# Designing a minibinder against a DUF4258 protein

A methionine in a loop, its side chain long, flexible and greasy, was the most distinctive residue of this site on a DUF4258 domain-containing protein from Betaproteobacteria. The starting design was a helical minibinder of 67 residues.

Target: MSHTIQHTDAIATACRGIAMQISNHALTQMKQRAITGSTIHYLIEWGRKAYDHKGAVIRYFDKTRRIQLRKHVGASHVKQLENQLNAYVVVSTSGQIITVGHRYKRILRN

Starting binder: NPRLEREFAPLSRAELEQTLRNLDASLARVERVFGGSRNEGNQSFVRWFRRKVAENAAAIRAVLAAQ

Every structure and outcome here was computed, and none was measured in an assay. Replacements were always in the binder, and target residues are labelled as such.

## Mutant 1

The replacements were Asp24 to Glu, Ser37 to Asp and Lys52 to Ile. Only Lys52, in helix 3, had steady contacts, lying against target Met20 and forming a salt bridge with target Glu45.

The predicted binding verdict was favorable, and all three were carried forward. Asp37, in a loop, paired its negative charge with target Lys31, while Ile52 only grazed target Ala19 and Glu45. The new salt bridge may have helped, but no replacement was tested alone.

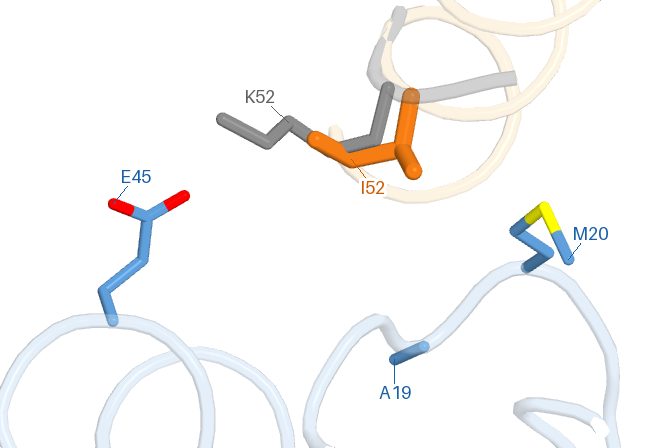
Lys52 to Ile, with the old side chain gray, the new one orange, and target Ala19, Met20 and Glu45 blue. Each close-up shows one of several predicted models, with close polar atoms joined by dashes; the text counts only contacts that most of the models share.

## Mutant 2

Asn22 to Glu and Phe34 to Leu in helix 2 came with Phe45 to Leu in helix 3. Asn22 had touched target Gln21, Phe34 target Leu27 and Met30, and Phe45 target Gly37 and Ile40.

In the running best, these seemed very unfavorable to predicted binding. Glu22 hydrogen-bonded to target Gln21, Leu34 scarcely reached target Leu27, and Leu45 met target Met30 and Gly37. Leucines probably underfilled the space the rings had covered.

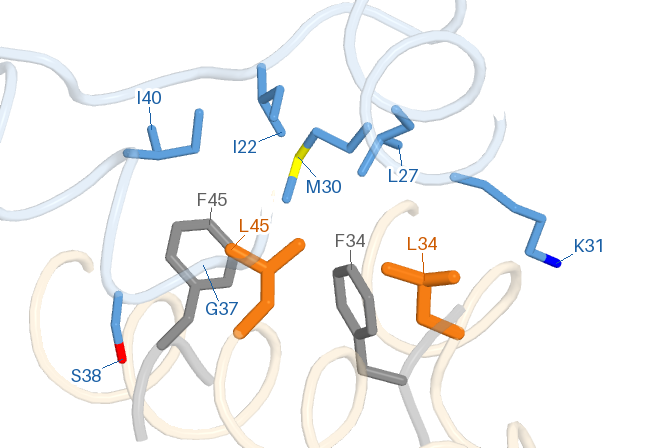
Phe45 to Leu and Phe34 to Leu, with target Leu27, Met30, Gly37 and Ile40.

## Mutant 3

This combined Pro10 to Leu, Ser26 to Gln and Arg29 to His. Loop residue Pro10 had rested on target Ala10. In helix 2, Ser26 and Arg29 had hydrogen-bonded to the backbone of target Ile22.

With these in the sequence, predicted affinity was much lower. Leu10 had no steady contact, Gln26 kept serine's contacts, and His29 moved to target Asn24 and Leu27. The binder's Asp37 also lost its salt bridge, so several losses may have added up.

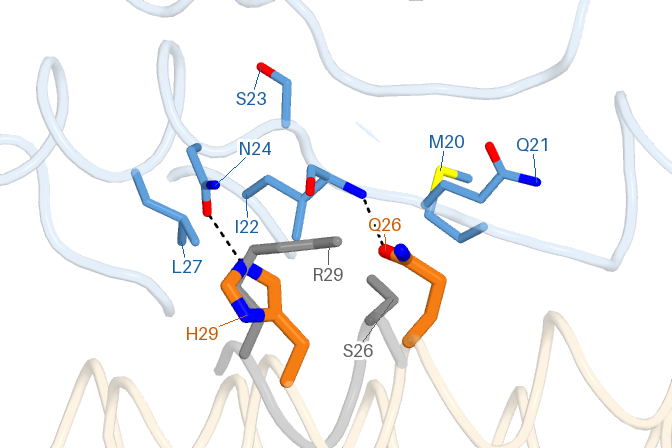
Arg29 to His and Ser26 to Gln, with target Gln21, Ile22, Asn24 and Leu27.

## Mutant 4

Pro10 to Gly, Thr19 to Arg and Trp48 to Arg went in together. Pro10 had touched target Ala10, and Thr19 target Met20. Trp48, in helix 3, had lain against target His41, Ile44 and Glu45, hydrogen-bonding to the histidine and glutamate.

The computed verdict was strongly unfavorable. The binder shifted, Gly10 and Arg19 held no steady contacts, and Arg48 touched target Ile18 and His41 without those hydrogen bonds. Arginine was probably a poor substitute for the broad indole ring.

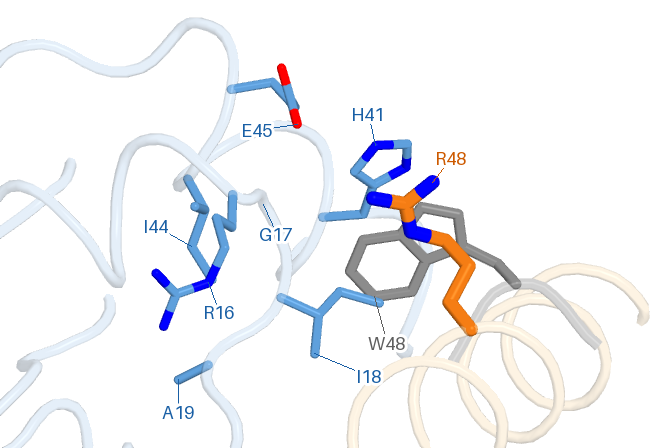
Trp48 to Arg, with target Ile18, His41, Ile44 and Glu45.

## Mutant 5

The replacements were Glu15 to Thr, Val30 to Lys and Gly41 to His. Glu15 and Val30 had brushed target Ile11 and Ile22 respectively. Gly41, in helix 3, had shared a backbone hydrogen bond with target Ser38.

They appeared highly damaging to modelled binding, and the binder could not be placed reliably. Histidine may have obstructed the close approach that glycine allowed, though no contacts were available to check this.

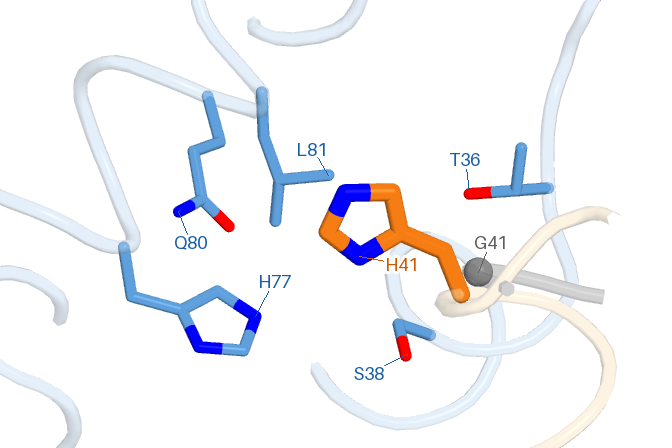
Gly41 to His, with target Thr36 and Ser38.

## Mutant 6

This carried Ser26 to Ile, Asp37 to Gln and Trp48 to Arg. Ser26 had bonded to target Ile22, Asp37 to target Lys31, and Trp48 to target His41 and Glu45.

Once they were in, expected affinity fell sharply, and no trustworthy pose emerged. Disturbing polar contacts in separate parts of the interface was a plausible cause.

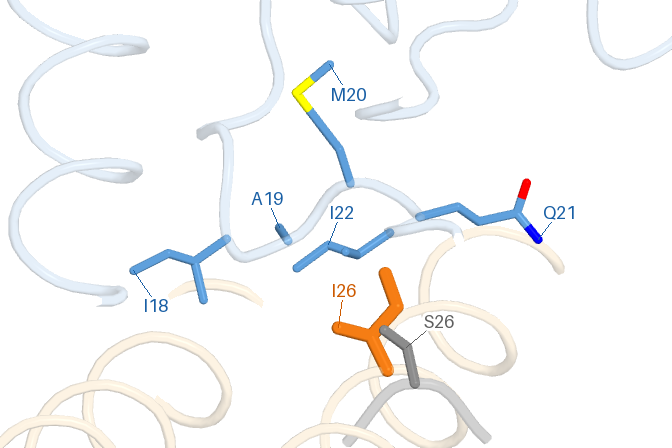
Ser26 to Ile, with target Met20, Gln21 and Ile22.

## Mutant 7

Glu7 to Met in helix 1 accompanied Trp48 to Arg, Phe49 to Gln and Asn56 to Leu in helix 3. Glu7 had touched target Ala14, Trp48 the target's His41 patch, Phe49 target Met20 through Ile22, and Asn56 target Met20.

The predicted verdict went heavily against them. Met7 kept its contact, Leu56 reached target Ile18, and Gln49 only skimmed target Met20. Arg48 bonded to target His41 and formed a salt bridge with target Glu45, which apparently could not repay the lost aromatic packing.

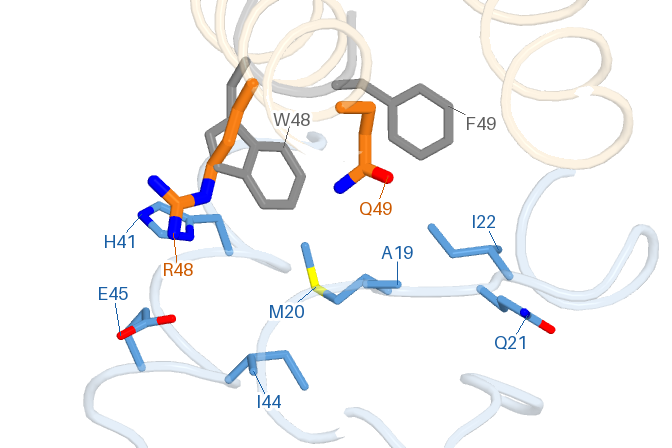
Trp48 to Arg and Phe49 to Gln, with target Met20, His41 and Glu45.

## Mutant 8

Here the set was Glu7 to Ile, Pro10 to Gly, Trp48 to Arg and Asn56 to Gln. The old residues had touched the target at Ala14, Ala10, the His41 patch and Met20, respectively.

It seemed very unfavorable to computed binding. Ile7 moved to target Ala10, Gly10 lost contact, and Gln56 hardly reached target Met20. Arg48 touched only target His41, again suggesting that tryptophan's coverage mattered, although that replacement was never isolated.

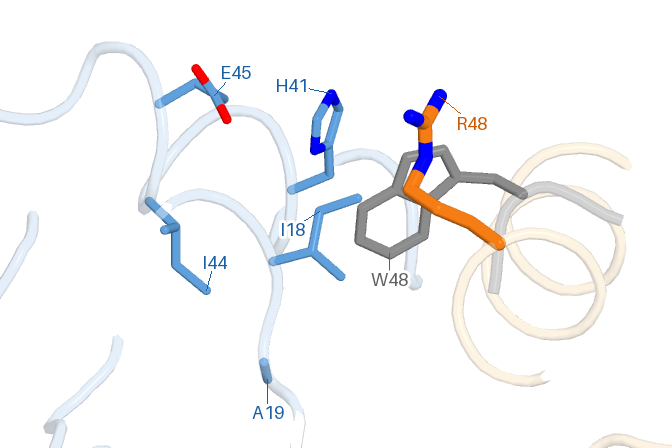
Trp48 to Arg, beside target His41, Ile44 and Glu45.

## Mutant 9

This joined Leu11 to Phe, Val33 to Ile and Asn42 to His. Loop residue Leu11 had touched target Ile11, and Val33 target Leu27. Asn42, in helix 3, had hydrogen-bonded to the backbone of target Gly37.

With these present, predicted affinity was far lower. Phe11 moved to target Asp9 and Ile33 stayed on target Leu27. His42 kept the hydrogen bond and also touched target Thr36. The added bulk may have disturbed the fit, since binder Asp37 lost target Lys31 and binder Phe49 lost target Ile22.

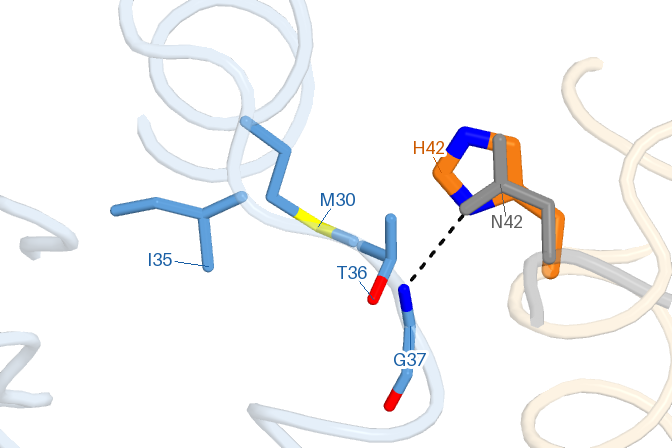
Asn42 to His, with target Thr36 and Gly37.

## Mutant 10

Asn42 to Met was tried alone, replacing the amide that had bonded to the backbone of target Gly37.

The modelled verdict was strongly unfavorable, with no dependable pose. Methionine's side chain cannot donate that hydrogen bond. Since histidine had kept the bond in another poor mutant, the position probably needed compactness as well as polarity.

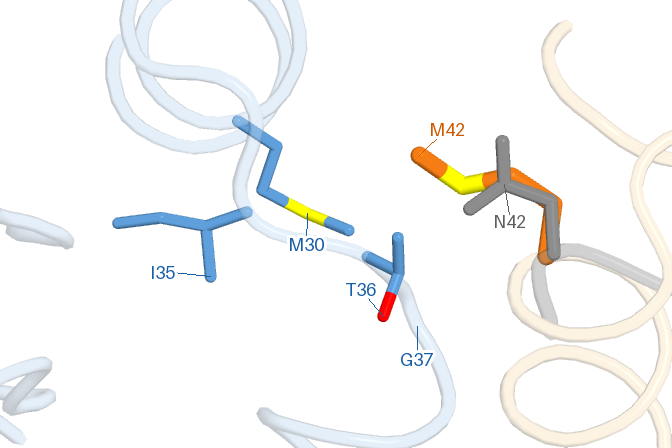
Asn42 to Met, with target Met30, Thr36 and Gly37.

## Mutant 11

The replacements were Leu11 to Ile, Arg29 to His, Val30 to Met and Phe49 to Tyr. Leu11 had touched target Ile11, Arg29 had bonded to target Ile22, Val30 had grazed that same residue, and Phe49 had covered target Met20 through Ile22.

In the running best, they seemed plainly unfavorable to predicted binding. The pose shifted: Ile11 met target Ala12 and Cys15, His29 and Met30 lay against target Gln21 and Ile22, and Tyr49 bonded to the backbone of target Ile18 and Met20. Its hydroxyl may have encouraged a poorer alignment despite the new contacts.

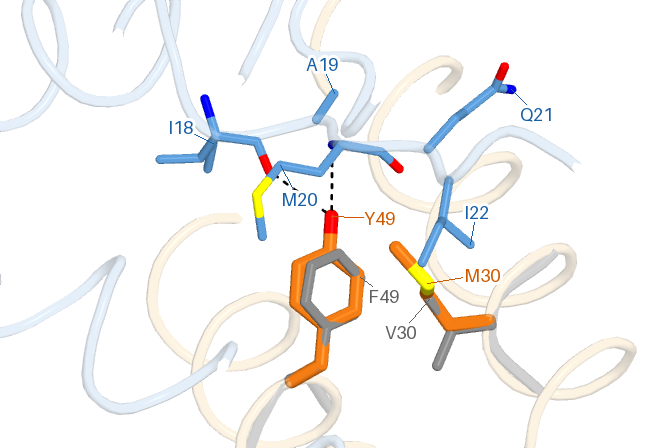
Phe49 to Tyr and Val30 to Met, with the binders overlaid beside target Ile18 through Ile22.

## Mutant 12

Asp37 to Gly was the only replacement, at the loop position that had paired with target Lys31.

Once glycine was in, computed affinity dropped steeply. Gly37 made no steady contact. The lost charge pair, a floppier loop or both could have been responsible.

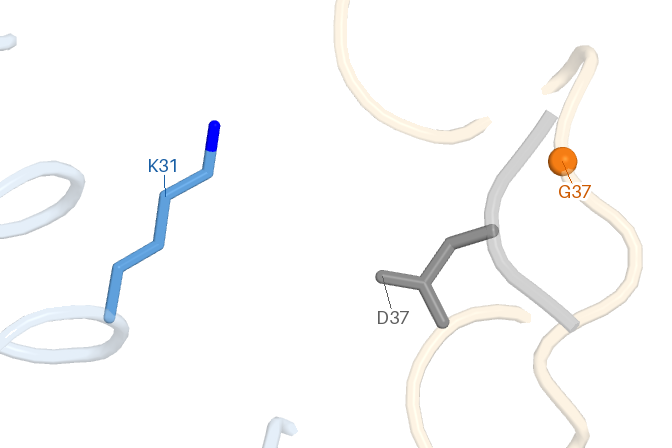
Asp37 to Gly, with target Lys31.

## Mutant 13

Glu15 to Tyr, Phe34 to Asn and Asp37 to Leu came together. Glu15 had brushed target Ile11, Phe34 had covered target Leu27 and Met30, and Asp37 had paired with target Lys31.

The predicted verdict was very unfavorable. Tyr15 touched target Asp9 and bonded to target Thr13, but Asn34 only grazed target Leu27 and Leu37 had no steady partner. The binder shifted and lost its bonds to target Gly37 and Ser38, apparently trading central anchors for peripheral contacts.

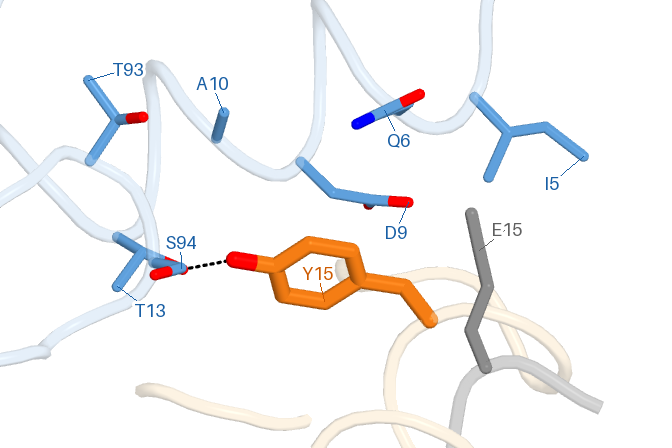
Glu15 to Tyr, with target Asp9 and Thr13.

## Mutant 14

This combined Leu11 to Val, Leu23 to Phe and Asn42 to Arg. The leucines had rested on target Ile11 and Met20 respectively, and Asn42 had bonded to target Gly37.

The set appeared severely harmful to modelled binding and left the pose uncertain. Given the methionine result, the long arginine at position 42 was a reasonable suspect.

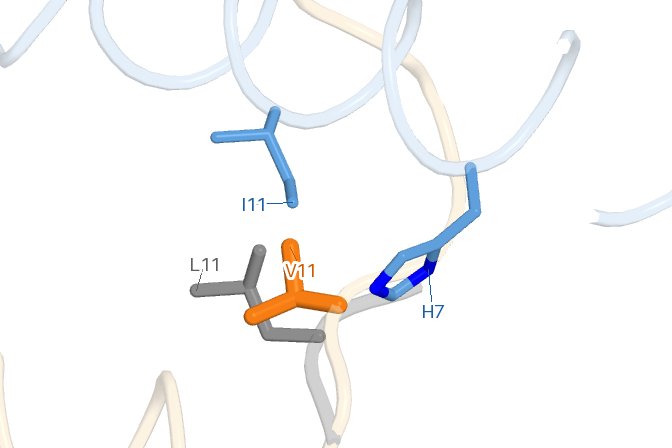
Leu11 to Val, with the binders overlaid beside target His7 and Ile11.

## Mutant 15

Gly41 to Ile, Phe45 to Thr and Trp48 to Gln all lay in helix 3. Gly41 had bonded to target Ser38, Phe45 had covered target Gly37 and Ile40, and Trp48 the target's His41 patch.

With them in place, expected affinity was much lower. The binder docked differently, with Ile41 on target Ala34 and only glancing contacts from Thr45 and Gln48. Adding bulk at the glycine while removing the rings probably spoiled the helix's fit.

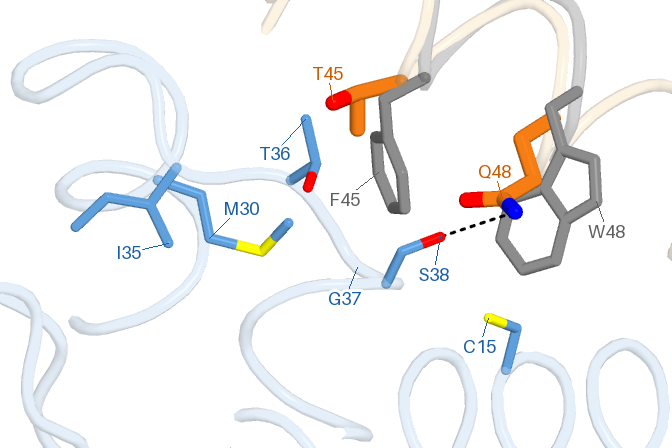
Trp48 to Gln and Phe45 to Thr, with the binders overlaid beside target Met30, Gly37 and Ser38.

## Mutant 16

Asn56 to Asp was tried alone, at a helix 3 position that had rested against target Met20.

The computed verdict was favorable, and Asp56 joined the running best. It hydrogen-bonded to the backbone of target Ala19, while binder Phe8 moved from target Met20 to target Ile18 and Ala19. A carboxylate is a good acceptor for a backbone NH, which probably suited this loop.

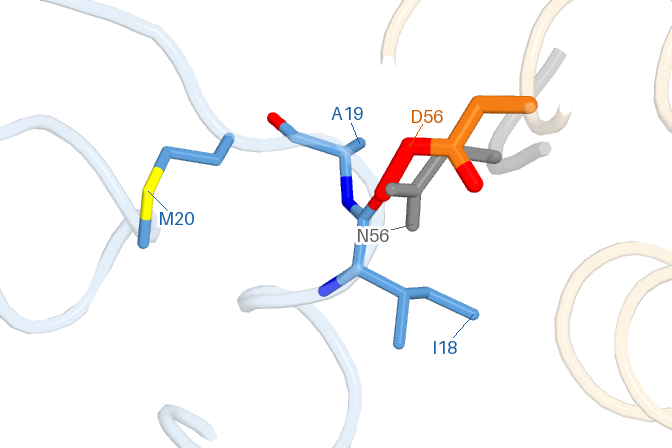
Asn56 to Asp, with target Ile18, Ala19 and Met20.

## Mutant 17

The replacements were Phe8 to Leu, Ser26 to Pro and Asn42 to Lys. Phe8, in helix 1, had covered target Ile18 and Ala19. Ser26 and Asn42 had bonded to the target backbone at Ile22 and Gly37 respectively.

They seemed very unfavorable to predicted binding, and no reliable placement resulted. Proline may have distorted helix 2, and lysine again put a long side chain at position 42.

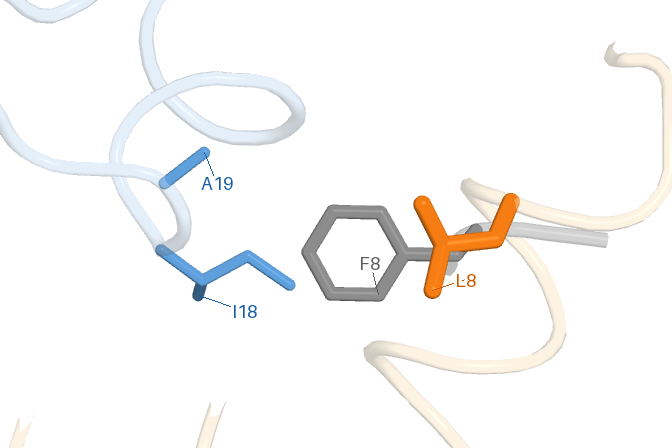
Phe8 to Leu, with the binders overlaid beside target Ile18 and Ala19.

## Mutant 18

Leu23 to Thr, Ala28 to Arg and Arg29 to Glu in helix 2 came with Asn39 to His in a loop. Leu23 had touched target Ala19, Ala28 had no steady partner, Arg29 had bonded to target Ile22 and touched target Asn24, and Asn39 had grazed target Thr36.

Once they were in, predicted affinity was higher, and all four were kept. Thr23 retained its contact and added a hydrogen bond to the backbone of target Met20. Glu29 touched only target Asn24, while Arg28 and His39 gained nothing. The threonine's bond may have helped, but it was not isolated. The binder's Asp37 lost its salt bridge, so that pairing was apparently dispensable here.

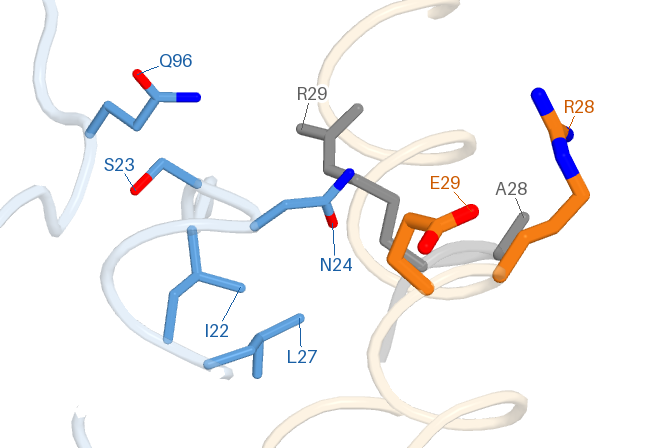
Arg29 to Glu and Ala28 to Arg, with target Ile22, Asn24 and Leu27.

## What this target wanted

Mutant 18 was the overall best, with a confidently modelled interface and far better predicted binding than the start.

Final binder: NPRLEREFAPLSRAELEQTLRNTEASLREVERVFGGDRHEGNQSFVRWFRRIVAEDAAAIRAVLAAQ

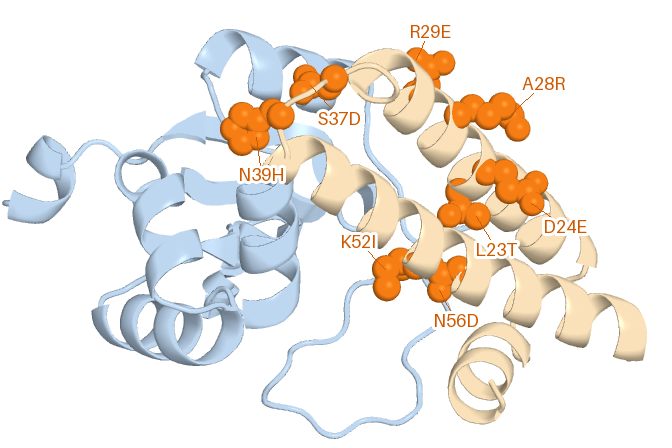
The final complex, with the target pale blue, the binder pale orange and side chains that differ from the start as orange spheres.

The predictions favored aromatic side chains for packing: binder Phe8 and Phe49 on the target's Met20 loop, binder Phe34 and Phe45 around target Leu27, Met30 and Ile40, and binder Trp48 against target His41, Ile44 and Glu45. Every mutant that replaced one fared worse, though always alongside other replacements. Binder Val33, Ile52 and Val53 supplied smaller hydrophobic contacts.

They also favored short polar side chains that met the target's backbone, namely binder Thr23, Ser26, Asn42 and Asp56, with binder Gly41 allowing a direct backbone bond. The cleanest evidence came from single replacements, which preferred Asn over Met at 42, Asp over Asn at 56, and Asp over Gly at 37.

The predictions argued against shrinking the aromatics, adding bulk at binder positions 41 and 42, putting glycine at 37, or gaining new contacts at the cost of shifting the pose.